The target is an HTH AsnC-type domain-containing protein from Nitrosotalea, possibly just one domain of it. The site is mostly beta sheet, with an exposed strand edge and a hydrophobic face beside it.

Target sequence: MSDAFLTVVDKIDRRIIELLMENARIPARQIAIKLRNEGHDIQDRAVAYRIERLEKKQIIKGYETILRQSLVEDFEALYLRFKASKSSDIITDKICNFVKDLPNCLLTATVSGNWNLLILTAKDEHGKKCERQIIEKFCDHIEDYRICNLKFESINTLNMQSVMI

The starting design was a 78-residue minibinder: SPEIRALFSLADPLSARMIRPYLAGFKKVEIKMKALIRKGGRITILLEATDLETGEKKYFEVNFRVEGLEDLEEEESN

Modelled complex:
Amino acid sequence: MSDAFLTVVDKIDRRIIELLMENARIPARQIAIKLRNEGHDIQDRAVAYRIERLEKKQIIKGYETILRQSLVEDFEALYLRFKASKSSDIITDKICNFVKDLPNCLLTATVSGNWNLLILTAKDEHGKKCERQIIEKFCDHIEDYRICNLKFESINTLNMQSVMI
Amino acid sequence: SPEIRALFSLADPLSARMIRPYLAGFKKVEIKMKALIRKGGRITILLEATDLETGEKKYFEVNFRVEGLEDLEEEESN
């Protein structure tokens, strides 16, 4: 027998998977109606059985809830400018060590120009933000700060050549 | 090499929340930030997601516009 991978899913199962990818909550009855309209002799219970089998075989590994972006786009950028000092690397390290354990302080990056450090933040599930904690902790080293909203624009899938900079 | 310097302190749930819909089929996922790019009032985060059970990797570009950055850009290195 050739590659068992290609023989695990017949045409009906493939069509069921496609319909579930469009709408994971589509009822088995509606899938069966669509399949019968496409010329397949199949009943509602047979569709339900096929879905269960695809799940048990781990061909369907699971389902995900996709939230609209306004529910997940509550992000901010905290820019910090340090007071003039030869120890800015030390201050950066101290800030990074402090924020690594904060639940809603997501990443830090050094920046050049008028600012020294960029910290990306989000609200936690209780609406709490970490900016105040950071500013209060390190106020002796901070000359200025700016909080900017982040507007999500896009997510793009990349090939490996695109990420080799 | 790029001019952008980035120190990433933590991989966190931000990247998971943003790219989770694109990771259907991955069971255990490790997400690493490969780069942060600032350009023209935008922040782009380059992410590598690894399925720890298969070693399969996917790469993502997450783009944000920084609202209010106009004040920062008006001072363009000058």

Binder strand 3 paired with the target's backbone between Asn149 and Leu158, with a helix touching the sheet on either side. All structures here were computed, and each mutation's effect on binding was judged by a model's score for the interface, with nothing measured. Mutations are always in the binder, and each candidate was compared with the parent, meaning the best design up to that point.

The first candidate changed methionine 18 to leucine and glutamate 76 to aspartate, and was predicted to be neutral. Leu18 kept methionine's contacts with target Phe75, Phe152 and Ile155 but lost Val72, while Asp76 only grazed target Asn114. One hydrophobic side chain apparently stood in for the other, and the parent was retained.

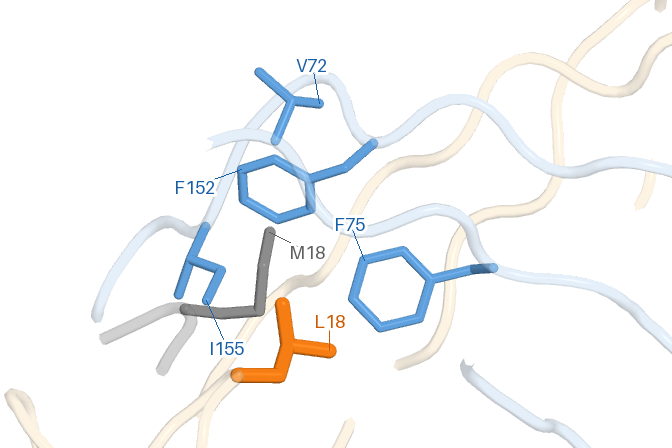
Methionine 18 to leucine near target Val72, Phe75, Phe152 and Ile155, with the old side chain gray, the new one orange and target residues blue. The close-ups each come from a single predicted structure, whose polar contacts are dashed; the discussion ignores those that don't recur across predictions.

Arginine 5 to glutamate, phenylalanine 8 to histidine and aspartate 71 to glutamate together ranked higher, and all three were carried forward. Positions 5 and 8 had no steady target contact before or after, and position 71 gave up its salt bridge to target Arg146. Binder Arg38 gained a hydrogen bond to the backbone of target Ser112, but the contacts do not readily explain the improvement.

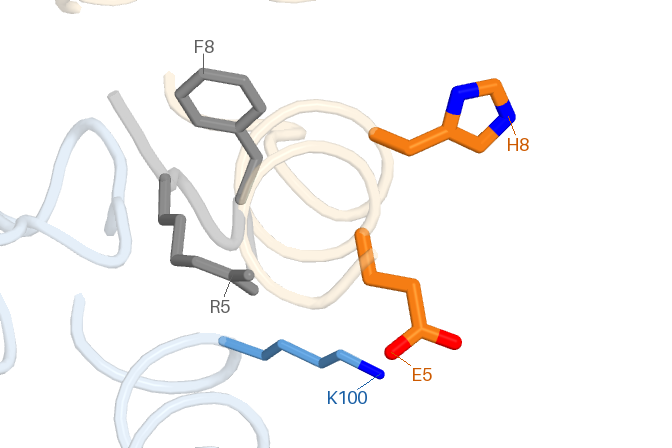
Arginine 5 to glutamate and phenylalanine 8 to histidine with target Lys100, the old binder overlaid on the new pose.

Proline 13 to glutamate with arginine 65 to valine was superior by the score and became the parent. Glu13 reached target Leu107, where proline had made no steady contact. Val65 lost arginine's salt bridge to target Glu153 but still touched that residue and kept the backbone hydrogen bond to Lys151. The pose shifted, bringing binder Glu3 against target Tyr79 and Trp115. Valine favors strands and proline can disrupt helices, so either mutation may have helped by suiting the local backbone.

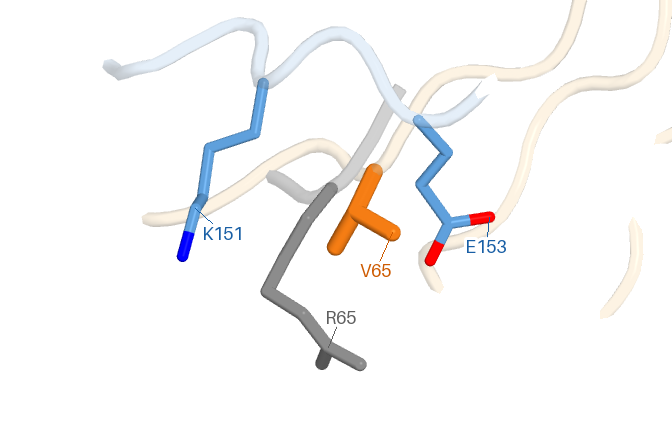
Arginine 65 to valine beside target Lys151 and Glu153, with the old binder overlaid on the new pose.

Glutamate 3 to alanine, methionine 18 to leucine and leucine 46 to isoleucine left the ranking about level and were not kept. Ala3 lost target Trp115 but preserved the hydrogen bond to Tyr79, which involves backbone. Leu18 held target Phe152 and let go of Ile155, while Ile46 made firmer contact with Leu158. These small changes may have offset one another.

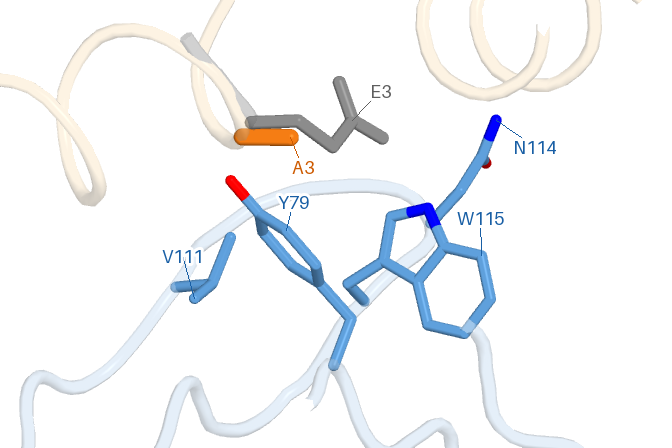
Glutamate 3 to alanine near target Tyr79, Val111, Asn114 and Trp115.

The combination of leucine 14 to valine, methionine 18 to tyrosine and glutamate 67 to alanine ranked far lower and was discarded. The complex could not be modelled with confidence, so only the old contacts offer clues. Leu14 had rested against target Phe75 and Leu120, Met18 against Phe152 and Ile155, and Glu67 had formed a salt bridge with Lys151. A shorter valine, a bulky polar tyrosine or the missing charge could each have contributed.

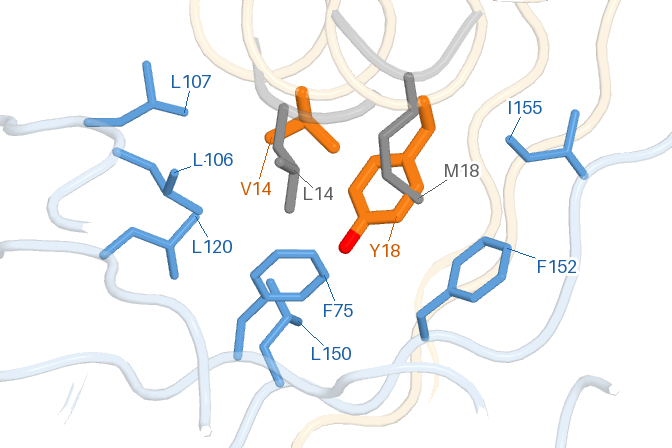
Methionine 18 to tyrosine and leucine 14 to valine, overlaid on the parent's pose near target Phe75, Leu120, Phe152 and Ile155.

Glutamate 13 to lysine, glutamate 53 to arginine and leucine 69 to methionine were predicted to be deleterious as a set, so the parent stayed. Lys13 traded target Leu107 for Leu106 and hydrogen bonded to the backbone of Val99, Lys100, Leu102 and Cys105. Met69 settled against target Cys148, and position 53 remained out of contact. However, the pose moved, pulling binder Pro2 off target Ser112 and binder Glu3 off Tyr79. The new hydrogen bonds seemingly did not make up for that displacement.

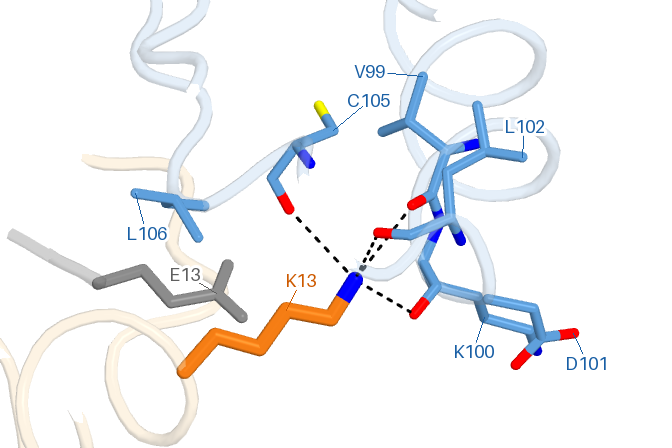
Glutamate 13 to lysine near target Val99, Lys100, Leu102, Cys105 and Leu106, with the old binder overlaid on the new pose.

A candidate carrying leucine 7 to isoleucine, phenylalanine 60 to valine and asparagine 63 to leucine was far inferior by the score and was dropped. Ile7 lost leucine's contact with target Leu118, and Val60 only brushed Thr157, which phenylalanine had lain against. Leu63 kept the backbone pairing but could not supply asparagine's side-chain hydrogen bond to target Ser154. With all three contacts weakened and the pose shifted, no single mutation can be blamed.

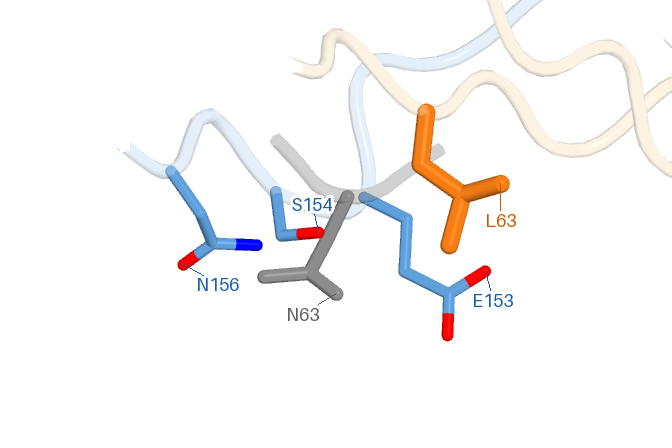
Asparagine 63 to leucine beside target Glu153, Ser154 and Asn156.

Leucine 14 to methionine, valine 62 to threonine and valine 65 to glutamate ranked much lower, and none was adopted. In an altered pose, Met14 kept target Phe75 but exchanged Leu120 for Asn104, Leu106 and Ala122. Thr62 still met target Ile155, though it brought a hydroxyl to a hydrophobic spot. Glu65 kept its backbone bond but no longer touched target Glu153, possibly because like charges repel.

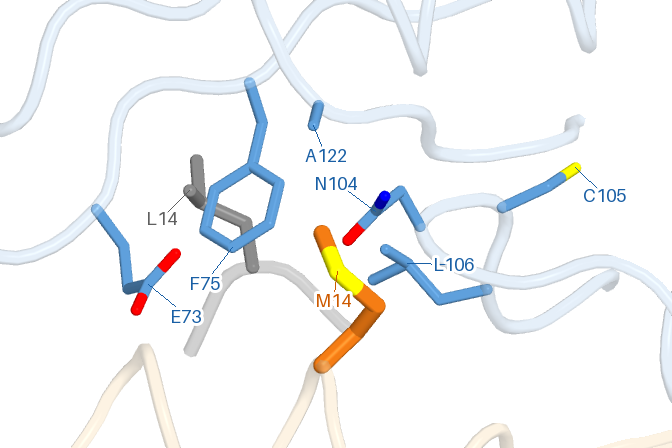
Leucine 14 to methionine near target Phe75, Asn104, Leu106 and Ala122, with the old binder overlaid on the new pose.

For glutamate 3 to glutamine, lysine 27 to alanine and glutamate 53 to aspartate, the predicted effect was neutral, and the parent stood. Like alanine earlier, Gln3 kept the interactions with target Tyr79 and lost Trp115, suggesting that position 3 did not need its charge. Loop positions 27 and 53 had no steady target contact in either form.

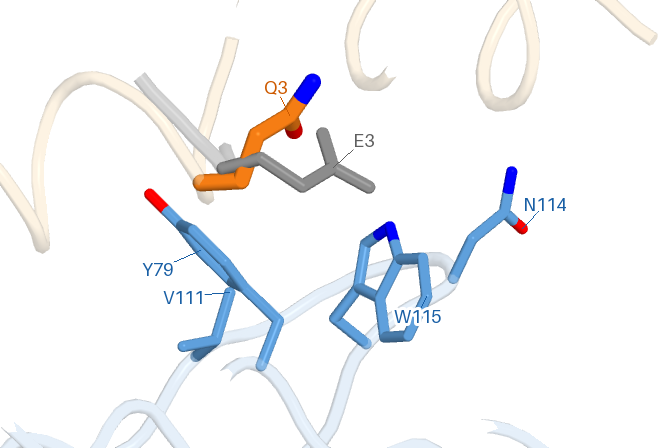
Glutamate 3 to glutamine near target Tyr79, Val111, Asn114 and Trp115.

Glutamate 13 to lysine, tyrosine 22 to tryptophan and glutamate 67 to leucine were predicted to be strongly deleterious together and were set aside. Lys13 stayed against target Leu107 this time, and Trp22 touched Ile155 as tyrosine had, although binder Met18 lost its own contact there. Leu67 kept the backbone bond to target Asn149 but could not form the salt bridge to Lys151. Binder Glu75 also lost its salt bridge to target Arg146. Crowding by tryptophan and the lost charge pairs are both plausible causes.

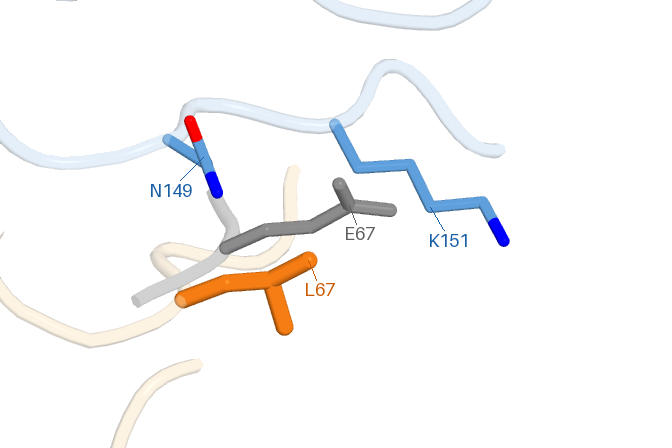
Glutamate 67 to leucine beside target Asn149 and Lys151.

Leucine 72 to isoleucine with glutamate 76 to aspartate ranked about the same as the parent, which remained in place. Ile72 touched the same target residues as leucine: Tyr79, Trp115 and Arg146. Asp76 turned a glancing contact with target Asn114 into a hydrogen bond, to no evident benefit, perhaps because exposed polar bonds compete with water.

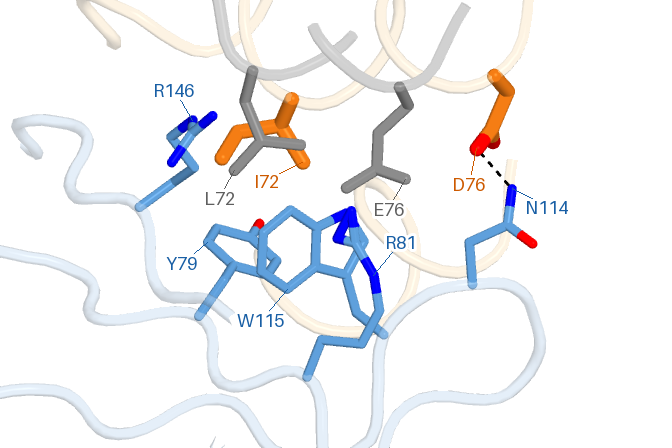
Leucine 72 to isoleucine and glutamate 76 to aspartate near target Tyr79, Asn114, Trp115 and Arg146.

Proline 2 to phenylalanine with leucine 7 to isoleucine was markedly inferior by the score and went no further. No reliable binding arrangement emerged. In the parent, Pro2 had sat against target Ser112 and Leu7 against Leu118. Both candidates containing Ile7 fell sharply, hinting that branching next to the backbone fits poorly there, but it was never tested alone.

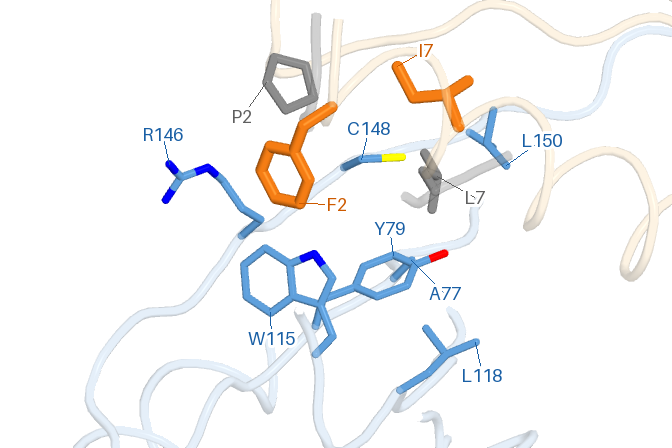
Proline 2 to phenylalanine and leucine 7 to isoleucine, shown with target Tyr79, Trp115, Leu118 and Cys148.

Methionine 18 to phenylalanine, glycine 25 to serine and glutamate 76 to aspartate were predicted to be neutral and were not carried forward. Phe18 kept target Phe152 and swapped Ile155 for Ser70 and Phe75. Position 25 stayed out of contact, and position 76 still only skimmed target Asn114. An aromatic ring thus appeared to fit at 18, so bulk alone is unlikely to explain the earlier Tyr18 result.

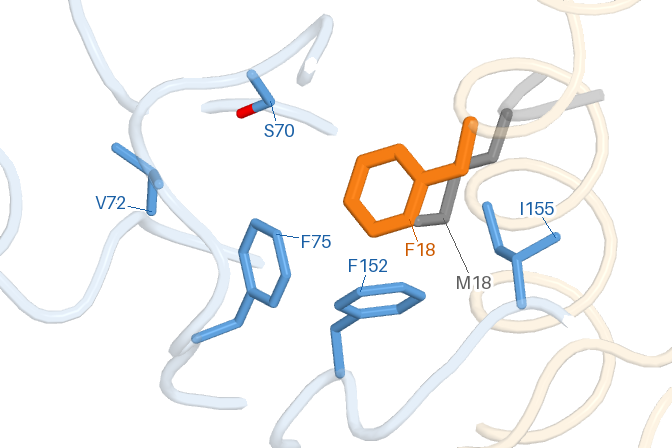
Methionine 18 to phenylalanine near target Ser70, Val72, Phe75, Phe152 and Ile155.

With alanine 6 to leucine and glutamate 53 to glutamine, the design ranked far lower, and the parent was kept. Ala6 had touched only target Val111, whereas Leu6 also reached Tyr79 and Trp115. Binder Leu7 gained contacts too, but binder Pro2 lost target Ser112 and binder Glu3 no longer lay against Tyr79. Since position 53 made no steady contact, the likelier cause is that leucine wedged the start of the helix out of place.

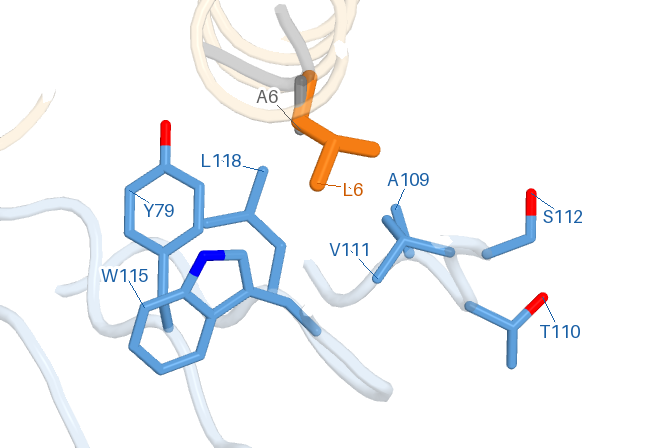
Alanine 6 to leucine near target Tyr79, Val111, Ser112 and Trp115.

Leucine 10 to valine, glutamate 61 to aspartate and leucine 72 to isoleucine were predicted to be beneficial, and this candidate became the parent. Val10 kept target Leu107 and Leu118 while releasing Thr108 and Ala109. Asp61 preserved the hydrogen bonds to target Asn156 and nestled against it. Ile72 added target Cys148 and a backbone hydrogen bond to Trp115, and binder Leu7 also reached Cys148. The shorter side chains may have allowed a closer fit, since Ile72 had not helped in its earlier pairing. Binder Glu67 lost its salt bridge to target Lys151, so that bridge appears dispensable.

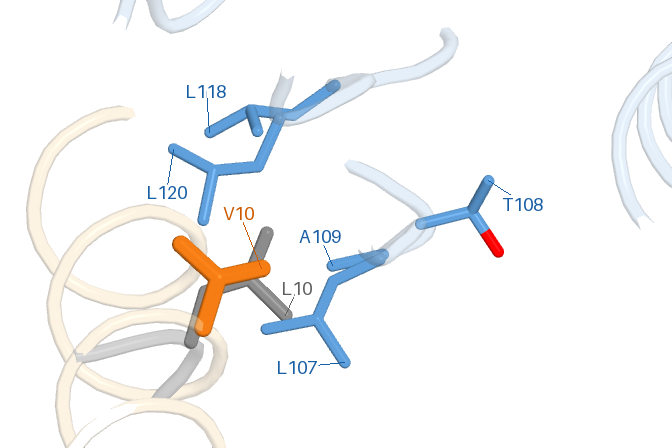
Leucine 10 to valine near target Leu107, Thr108, Ala109, Leu118 and Leu120.

Valine 62 to leucine, valine 65 to arginine and glutamate 76 to alanine ranked well below the parent and were discarded. Leu62 kept target Ile155 but lost Phe152, and Ala76 gave up a marginal contact with Asn114. Arg65 restored the salt bridge to target Glu153, yet the pose shifted and binder Pro2 and Glu3 lost Ser112 and Tyr79. Both candidates that replaced the two valines dropped steeply, though the effects of positions 62 and 65 were never separated.

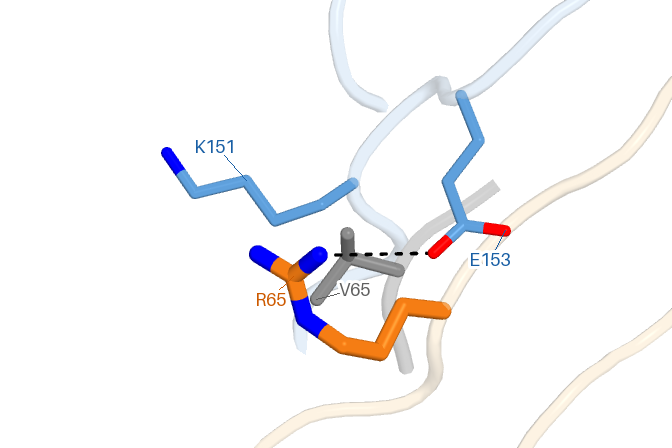
Valine 65 to arginine beside target Lys151 and Glu153.

The best design overall carried Glu5, His8, Val10, Glu13, Asp61, Val65, Glu71 and Ile72. It ranked far higher than the start and had a confidently predicted interface.

Final sequence: SPEIEALHSVADELSARMIRPYLAGFKKVEIKMKALIRKGGRITILLEATDLETGEKKYFDVNFVVEGLEEIEEEESN

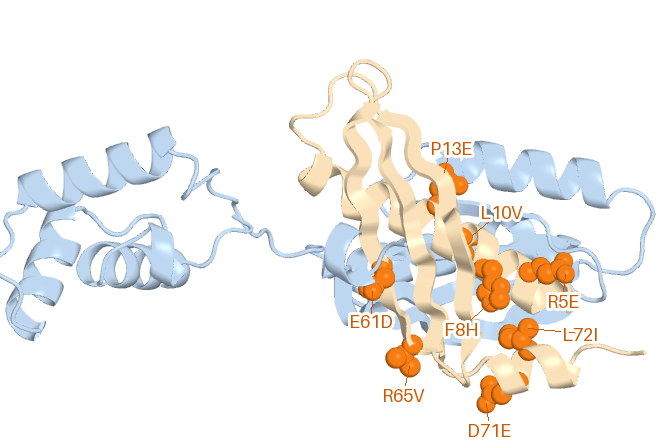
The whole final complex, with the target pale blue, the binder pale orange and side chains that differ from the start as orange spheres.

For this target, the predictions favor a binder strand, positions 59 to 67, paired with the exposed edge. Its Tyr59, Val62 and Phe64 supply hydrophobic contacts along target Leu150, Phe152, Ile155 and Leu158. Short polar side chains at binder 61 and 63 hydrogen bond to target Asn156 and Ser154, and valine seems preferable to a charged residue at 65.

On the sheet face, the favored pattern is a small binder residue at 6, leucine at 7 and 14, and valine at 10, covering target Phe75, Leu107, Val111, Leu118 and Leu120. Binder position 18 appears to accept methionine, leucine or phenylalanine against target Phe152. At the other end, an aliphatic residue at binder 72 meets target Tyr79 and Trp115, while binder Glu75 pairs with target Arg81 and Arg146.

The predictions argue against bulk at binder position 6 and against changes that pull the start of the helix off target Ser112 and Tyr79. Ile7 and Lys13 also deserve caution, although neither was isolated. Extra salt bridges and hydrogen bonds were not reliably rewarded, and the fit of the helix and strand seemed to matter more.